Mutations in a nanobody designed against a quercetin dioxygenase-like cupin family protein

The binder covers a patch of β-strands and an adjoining loop near the C-terminus of its target, a quercetin dioxygenase-like cupin family protein. The patch mixes hydrophobic side chains with polar and charged ones. All structures and effects on binding described here are computed estimates, not measurements.

Target sequence: MRRLLITTAVYAAFLLPAQAAETPLAAKSAKVTVVFDQALPNVPGKSMKGVLVEYGPGGFTPAHTHAHSAFIYATVLEGAIRSQVNDGPAKVYQKGENFSEKPGDRHAVSSNASDTEPAKLLAVFVVDTADTELTTLIK

Starting nanobody: QVQLQESGGGLVQAGGSLRLSCAVSGIDFTMVTAYWYRQAPGKQRELVAIIFFGGGTNYADSAKGRFTISRDNTKNTVYLQMDNLKPEDTAVYYCNAAYQLRGYWGQGTQVTVSS

Residues are numbered sequentially along each chain, not by an antibody scheme. Every mutation is in the binder, and each variant is made from the template, meaning the best design so far.

Mutating F to L at position 52 is predicted to leave the binder's hold far looser than the starting template's. In CDR2, F52 lies against target D37, Q38 and A39. The variant has no reliable placement, perhaps because leucine cannot cover this stretch as a flat ring does.

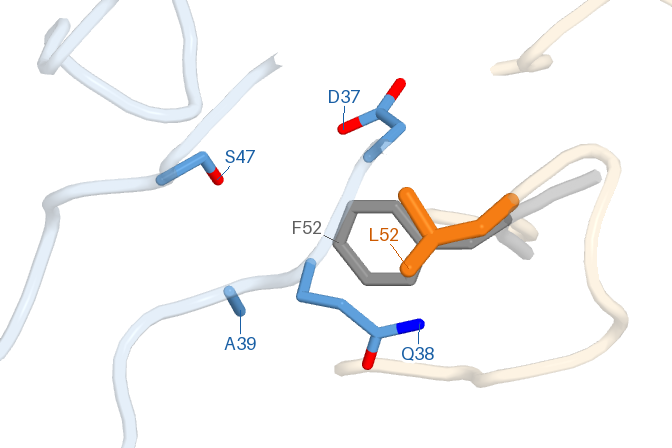
F to L at position 52 near target D37, Q38, A39 and S47, with the old side chain gray, the new one orange and target residues blue. Each close-up shows one of several predicted models, with close polar atoms joined by dashes; the description keeps to bonds found in a majority of the models.

With I to N at position 50, affinity will probably decrease sharply. This CDR2 isoleucine rests against target T129. Asparagine puts a polar amide in place of that nonpolar contact, which may explain why no convincing complex emerges.

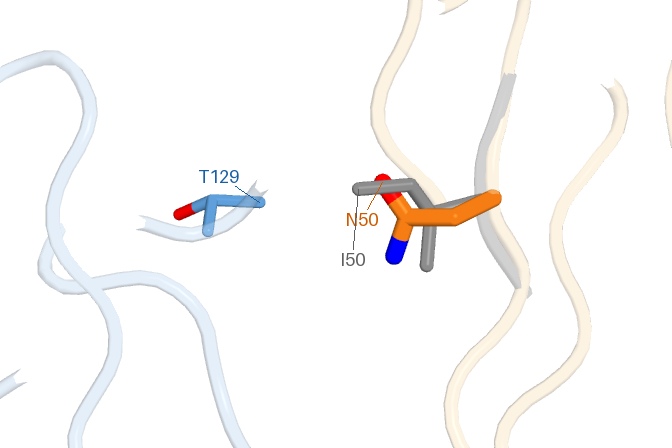
I to N at position 50, overlaid on the template's pose, near target T129.

A variant with T to F at position 33 and L to H at position 101 probably sinks far below the template in affinity. Binder T33 in CDR1 hydrogen bonds to target D37, while L101 in CDR3 sits among target V32, V51, L134 and T135. Phenylalanine cannot make that bond, and histidine brings polarity to a largely hydrophobic site. Either could account for the uncertain pose.

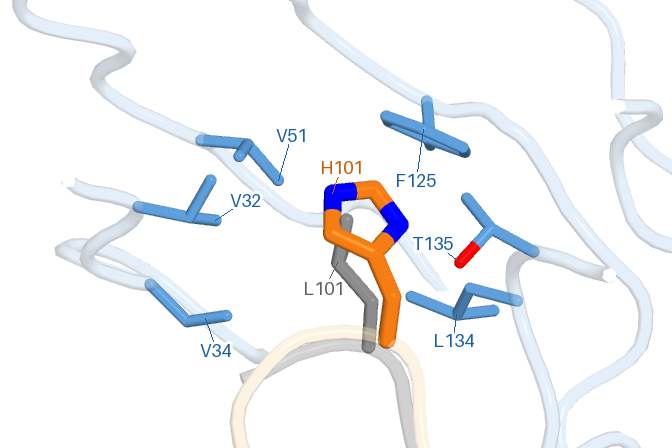
L to H at position 101, overlaid on the template's pose, near target V32, V51 and L134.

Relative to the template, N to Y at position 96 with L to A at position 101 greatly lowers predicted affinity. In CDR3, N96 touches and hydrogen bonds to target T132. Tyrosine adds bulk there, while alanine removes most of the side chain that fills the hydrophobic site. The variant lacks a dependable pose, and the two effects cannot be separated.

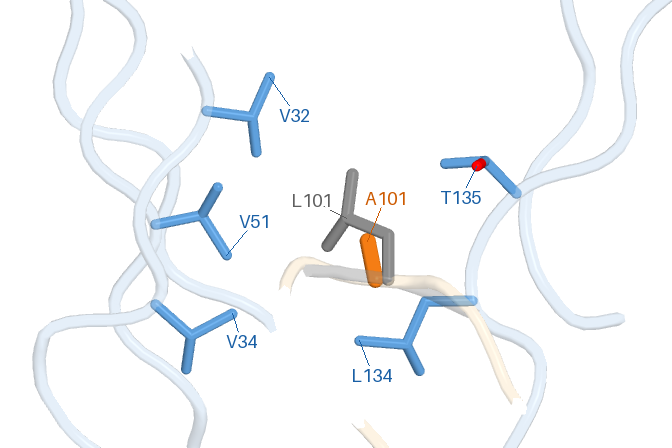
L to A at position 101, overlaid on the template's pose, near target V32, V51 and L134.

Combining G to N at position 56 with N to Y at position 96 tightens the modelled hold. In CDR2, N56 hydrogen bonds to target Q38, where glycine made no steady contact. Y96 still lies against target T132 and bonds to its backbone. Binder N58, Q100 and L101 gain contacts with target A39, T33 and V34, respectively, although L101 and G103 lose their backbone hydrogen bonds to the target loop. Neither mutation can take sole credit, but since tyrosine fits here, alanine at 101 looks the likelier problem in the preceding variant. This design becomes the template.

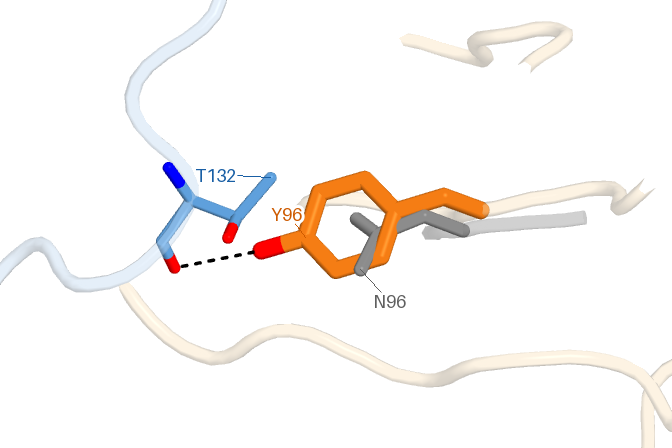
N to Y at position 96 beside target T132.

With N to T at position 56 and Y to N at position 96, affinity will probably decrease. T56 keeps a hydrogen bond to target Q38, and N96 bonds to target T132. Several earlier hydrogen bonds return, but binder Q100 and L101 lose their contacts with target T33 and V34. That packing may be worth more than the recovered bonds, and the template stays.

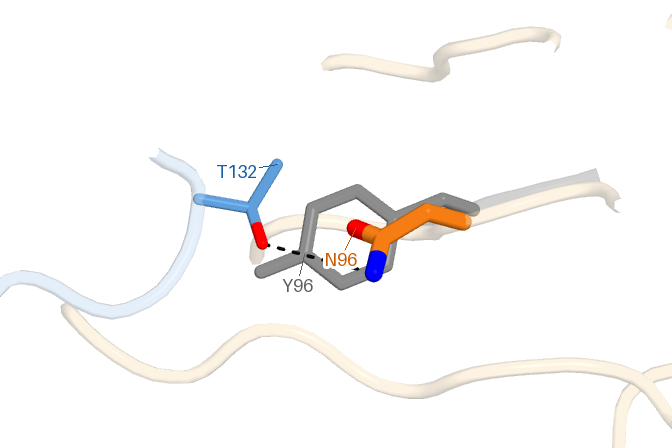
Y to N at position 96 beside target T132.

The variant with Y to F at position 35 probably falls far below the template in affinity. This CDR1 tyrosine only grazes target K49 and T129, so its contacts do not explain the loss of a credible pose. The missing hydroxyl did bond to the backbone of target T129 in the starting design and may still matter.

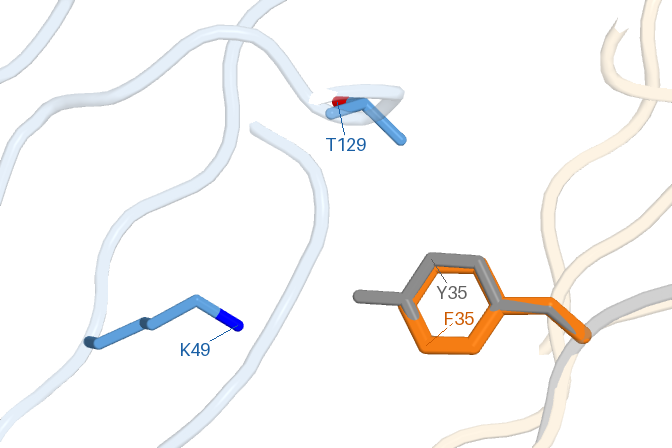
Y to F at position 35, overlaid on the template's pose, near target K49 and T129.

Together, M to Q at position 31 and N to T at position 56 keep predicted affinity near the template's. Either residue at CDR1 position 31 only brushes target V34. The pose shifts, and T56 makes marginal contact with target Q38 in place of a hydrogen bond. That bond thus seems dispensable, suggesting that the earlier decline with T56 owed more to losing Y96. The template is retained.

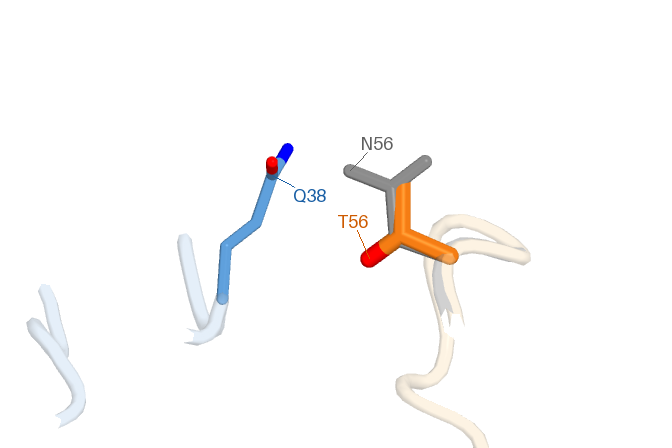
N to T at position 56 near target Q38, with the earlier binder overlaid on the new pose.

Changing T to S at position 33 leaves the computed hold tighter. Both residues hydrogen bond to target D37, so the contacts alone do not explain the gain. Without threonine's methyl group, the hydroxyl may approach the carboxylate more comfortably. S33 is carried forward.

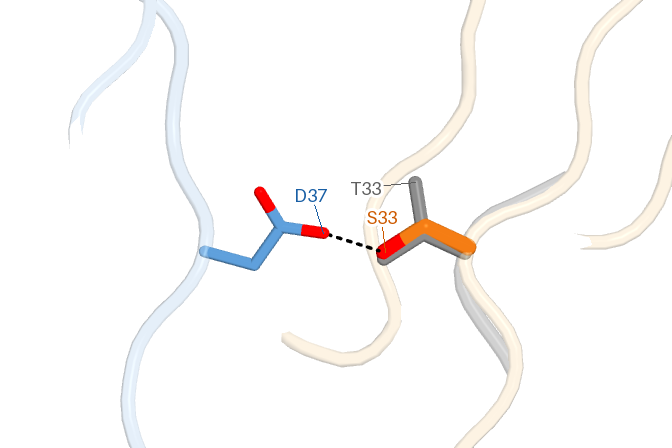
T to S at position 33 beside target D37.

With A to Q at position 98 and G to S at position 103, affinity will probably increase. Neither original CDR3 residue contacts the target steadily. Q98 now hydrogen bonds to target K49 and lies against L134, while S103 bonds to the backbone of target T132. Both plausibly help by bringing polar groups within reach of partners, though their shares are unknown. The pair joins the template.

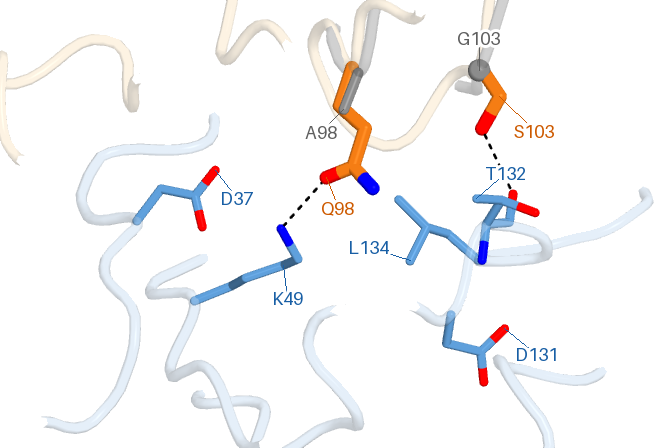
A to Q at position 98 and G to S at position 103, near target K49, T132 and L134.

A variant with F to P at position 53 and Y to W at position 96 probably drops far below the template in affinity. In CDR2, F53 spans the target strand from V34 to D37. Proline removes that ring and constrains the backbone, while tryptophan is bulkier than Y96 and lacks its hydroxyl. Either may be why the binder has no clear placement.

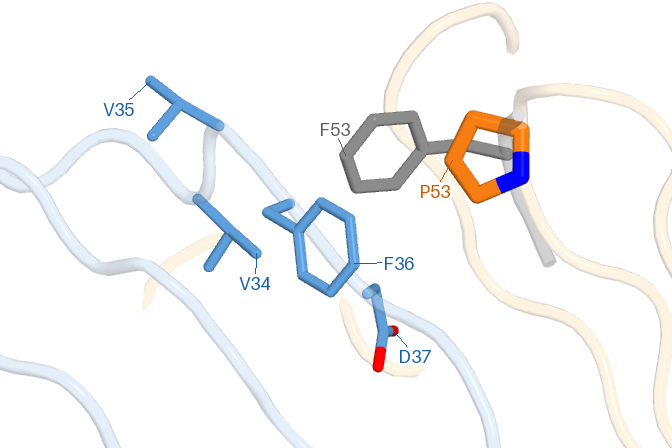
F to P at position 53, overlaid on the template's pose, near target V34 to D37.

Against the template, Y to R at position 96 sharply lowers predicted affinity, and no trustworthy pose remains. Tyrosine supplies both packing and a hydrogen bond at target T132. Arginine can donate hydrogen bonds, but its long, charged side chain presumably fits less well than neutral tyrosine or asparagine.

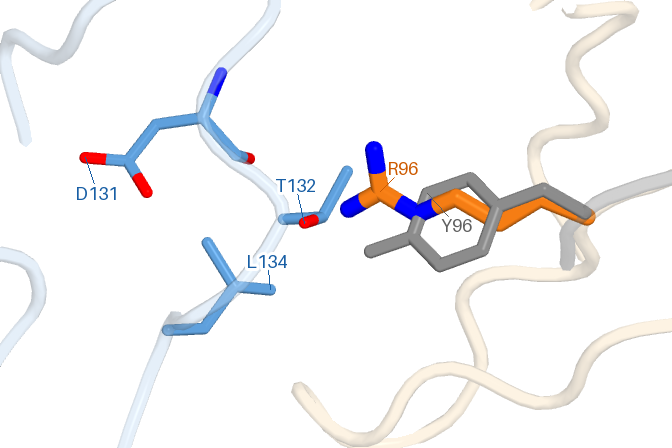
Y to R at position 96, overlaid on the template's pose, near target D131, T132 and L134.

Pairing S to T at position 33 with L to I at position 101 is expected to leave the hold far looser. S33 bonds to target D37, and L101 nestles among target V32, V34, V51 and L134. The variant's placement is unresolved, whereas earlier designs with threonine at 33 could dock. Suspicion therefore falls on isoleucine, which branches closer to the backbone than leucine, although it is not tested alone.

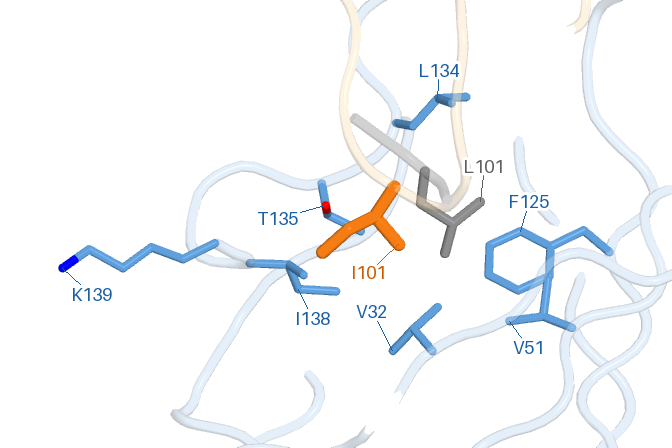
L to I at position 101, overlaid on the template's pose, near target V32, V51 and L134.

With F to V at position 53, affinity will probably decrease steeply. Valine is hydrophobic but likely too short to cover target V34, V35, F36 and D37 as the ring does. Here a change at 53 is enough by itself to cost the binder a well-defined pose.

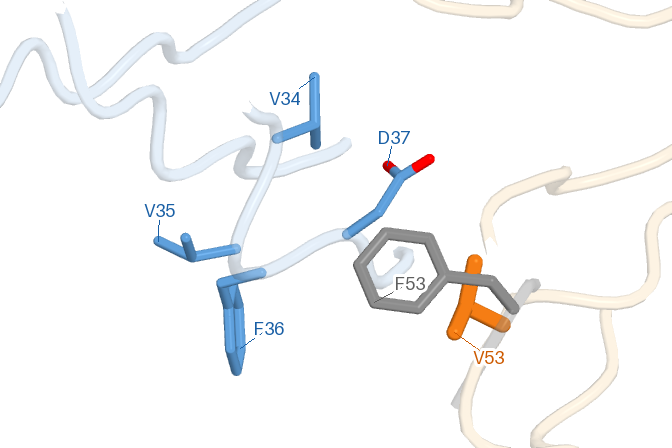
F to V at position 53, overlaid on the template's pose, near target V34 to D37.

The variant with S to A at position 33 probably sinks far below the template in affinity. Alanine lacks the hydroxyl that bonds to target D37, and no reliable complex is found. Smallness alone appears insufficient, since only serine and threonine support a pose among the residues tried here.

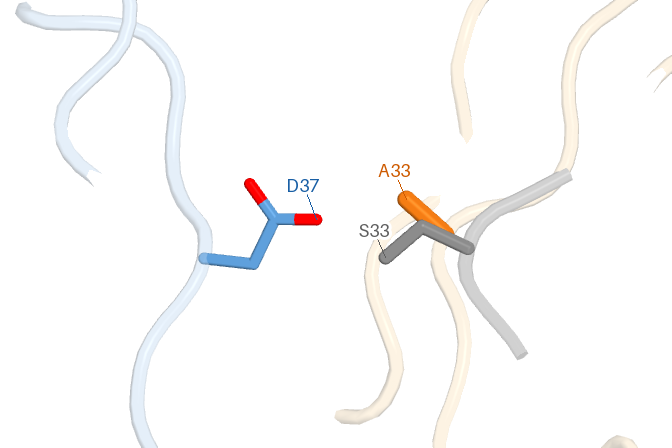
S to A at position 33, overlaid on the template's pose, near target D37.

Compared with the template, I to M at position 50 greatly lowers modelled affinity and leaves the pose in doubt. Methionine is nonpolar, but longer and more flexible than isoleucine. Taken with the asparagine result, this suggests that the contact with target T129 depends on a compact, branched hydrophobic shape.

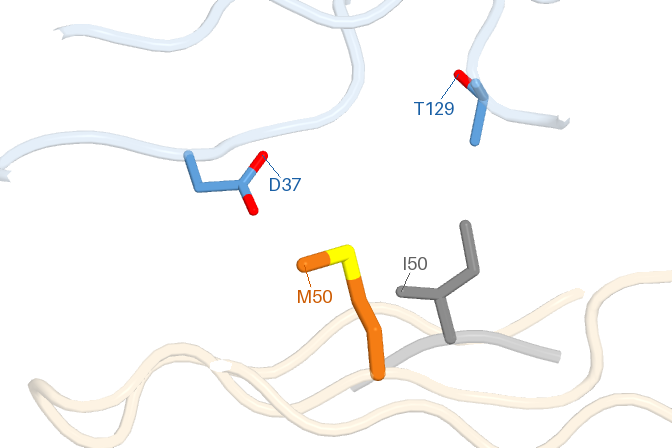
I to M at position 50 near target D37 and T129.

Combining F to L at position 52 with Q to T at position 100 leaves the predicted hold far looser, with no settled placement. F52 covers target D37 to A39, while Q100 in CDR3 touches target T33 and bonds to the backbone of target V34. Threonine may not reach that far, but leucine at 52 alone was very damaging in the starting design, so the effect at 100 is unknown.

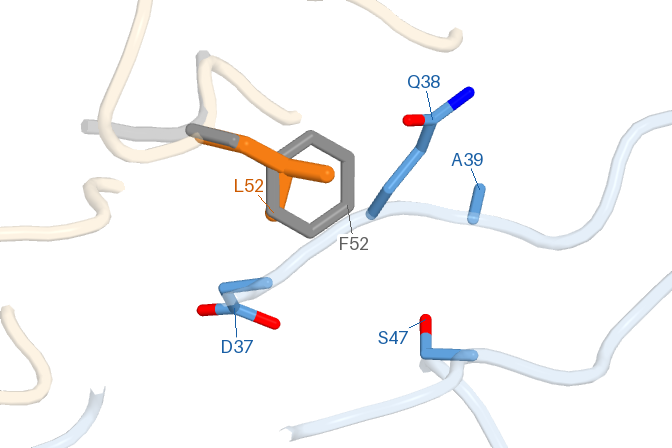
F to L at position 52, overlaid on the template's pose, near target D37, Q38 and A39.

The best design overall carries S33, N56, Y96, Q98 and S103. It is predicted to bind far better than the starting nanobody, with moderate confidence in the modelled interface.

Final nanobody: QVQLQESGGGLVQAGGSLRLSCAVSGIDFTMVSAYWYRQAPGKQRELVAIIFFGGNTNYADSAKGRFTISRDNTKNTVYLQMDNLKPEDTAVYYCYAQYQLRSYWGQGTQVTVSS

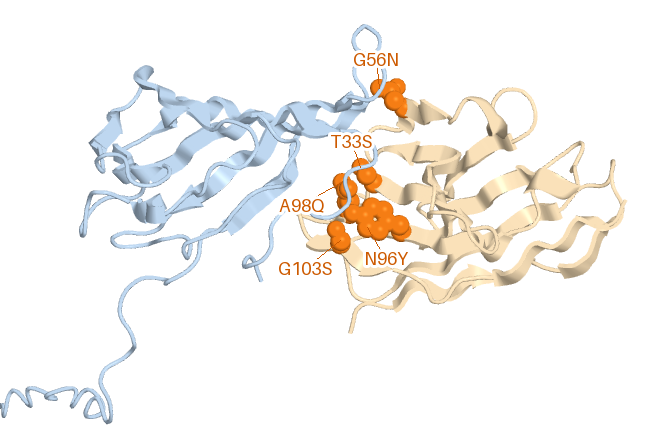
The final complex, with the target pale blue, the binder pale orange and side chains that differ from the start as orange spheres.

The predictions favor a binder that grips both the target's strands and its loop. On the strands, they favor aromatic rings at binder positions 52 and 53 over target V34 to A39, and a small hydroxyl at 33, preferably serine, facing target D37. Leucine at 101 suits the hydrophobic site around target V32, V34, V51 and L134. At the loop, they favor isoleucine at 50 and tyrosine at 35 near target T129, and tyrosine at 96 against target T132. Q98 and S103, supported as a pair, add hydrogen bonds to target K49 and the T132 backbone. Positions 31 and 56 appear more tolerant.

The changes to avoid, on these predictions, are shrinking the rings at 52 or 53, removing the hydroxyl at 33 or 35, and placing arginine at 96. Replacing L101 also looks risky, although that evidence comes only from paired mutations. Even a similarly hydrophobic substitute, such as methionine at 50, can be costly, so this surface seems to demand the right shape as well as the right chemistry.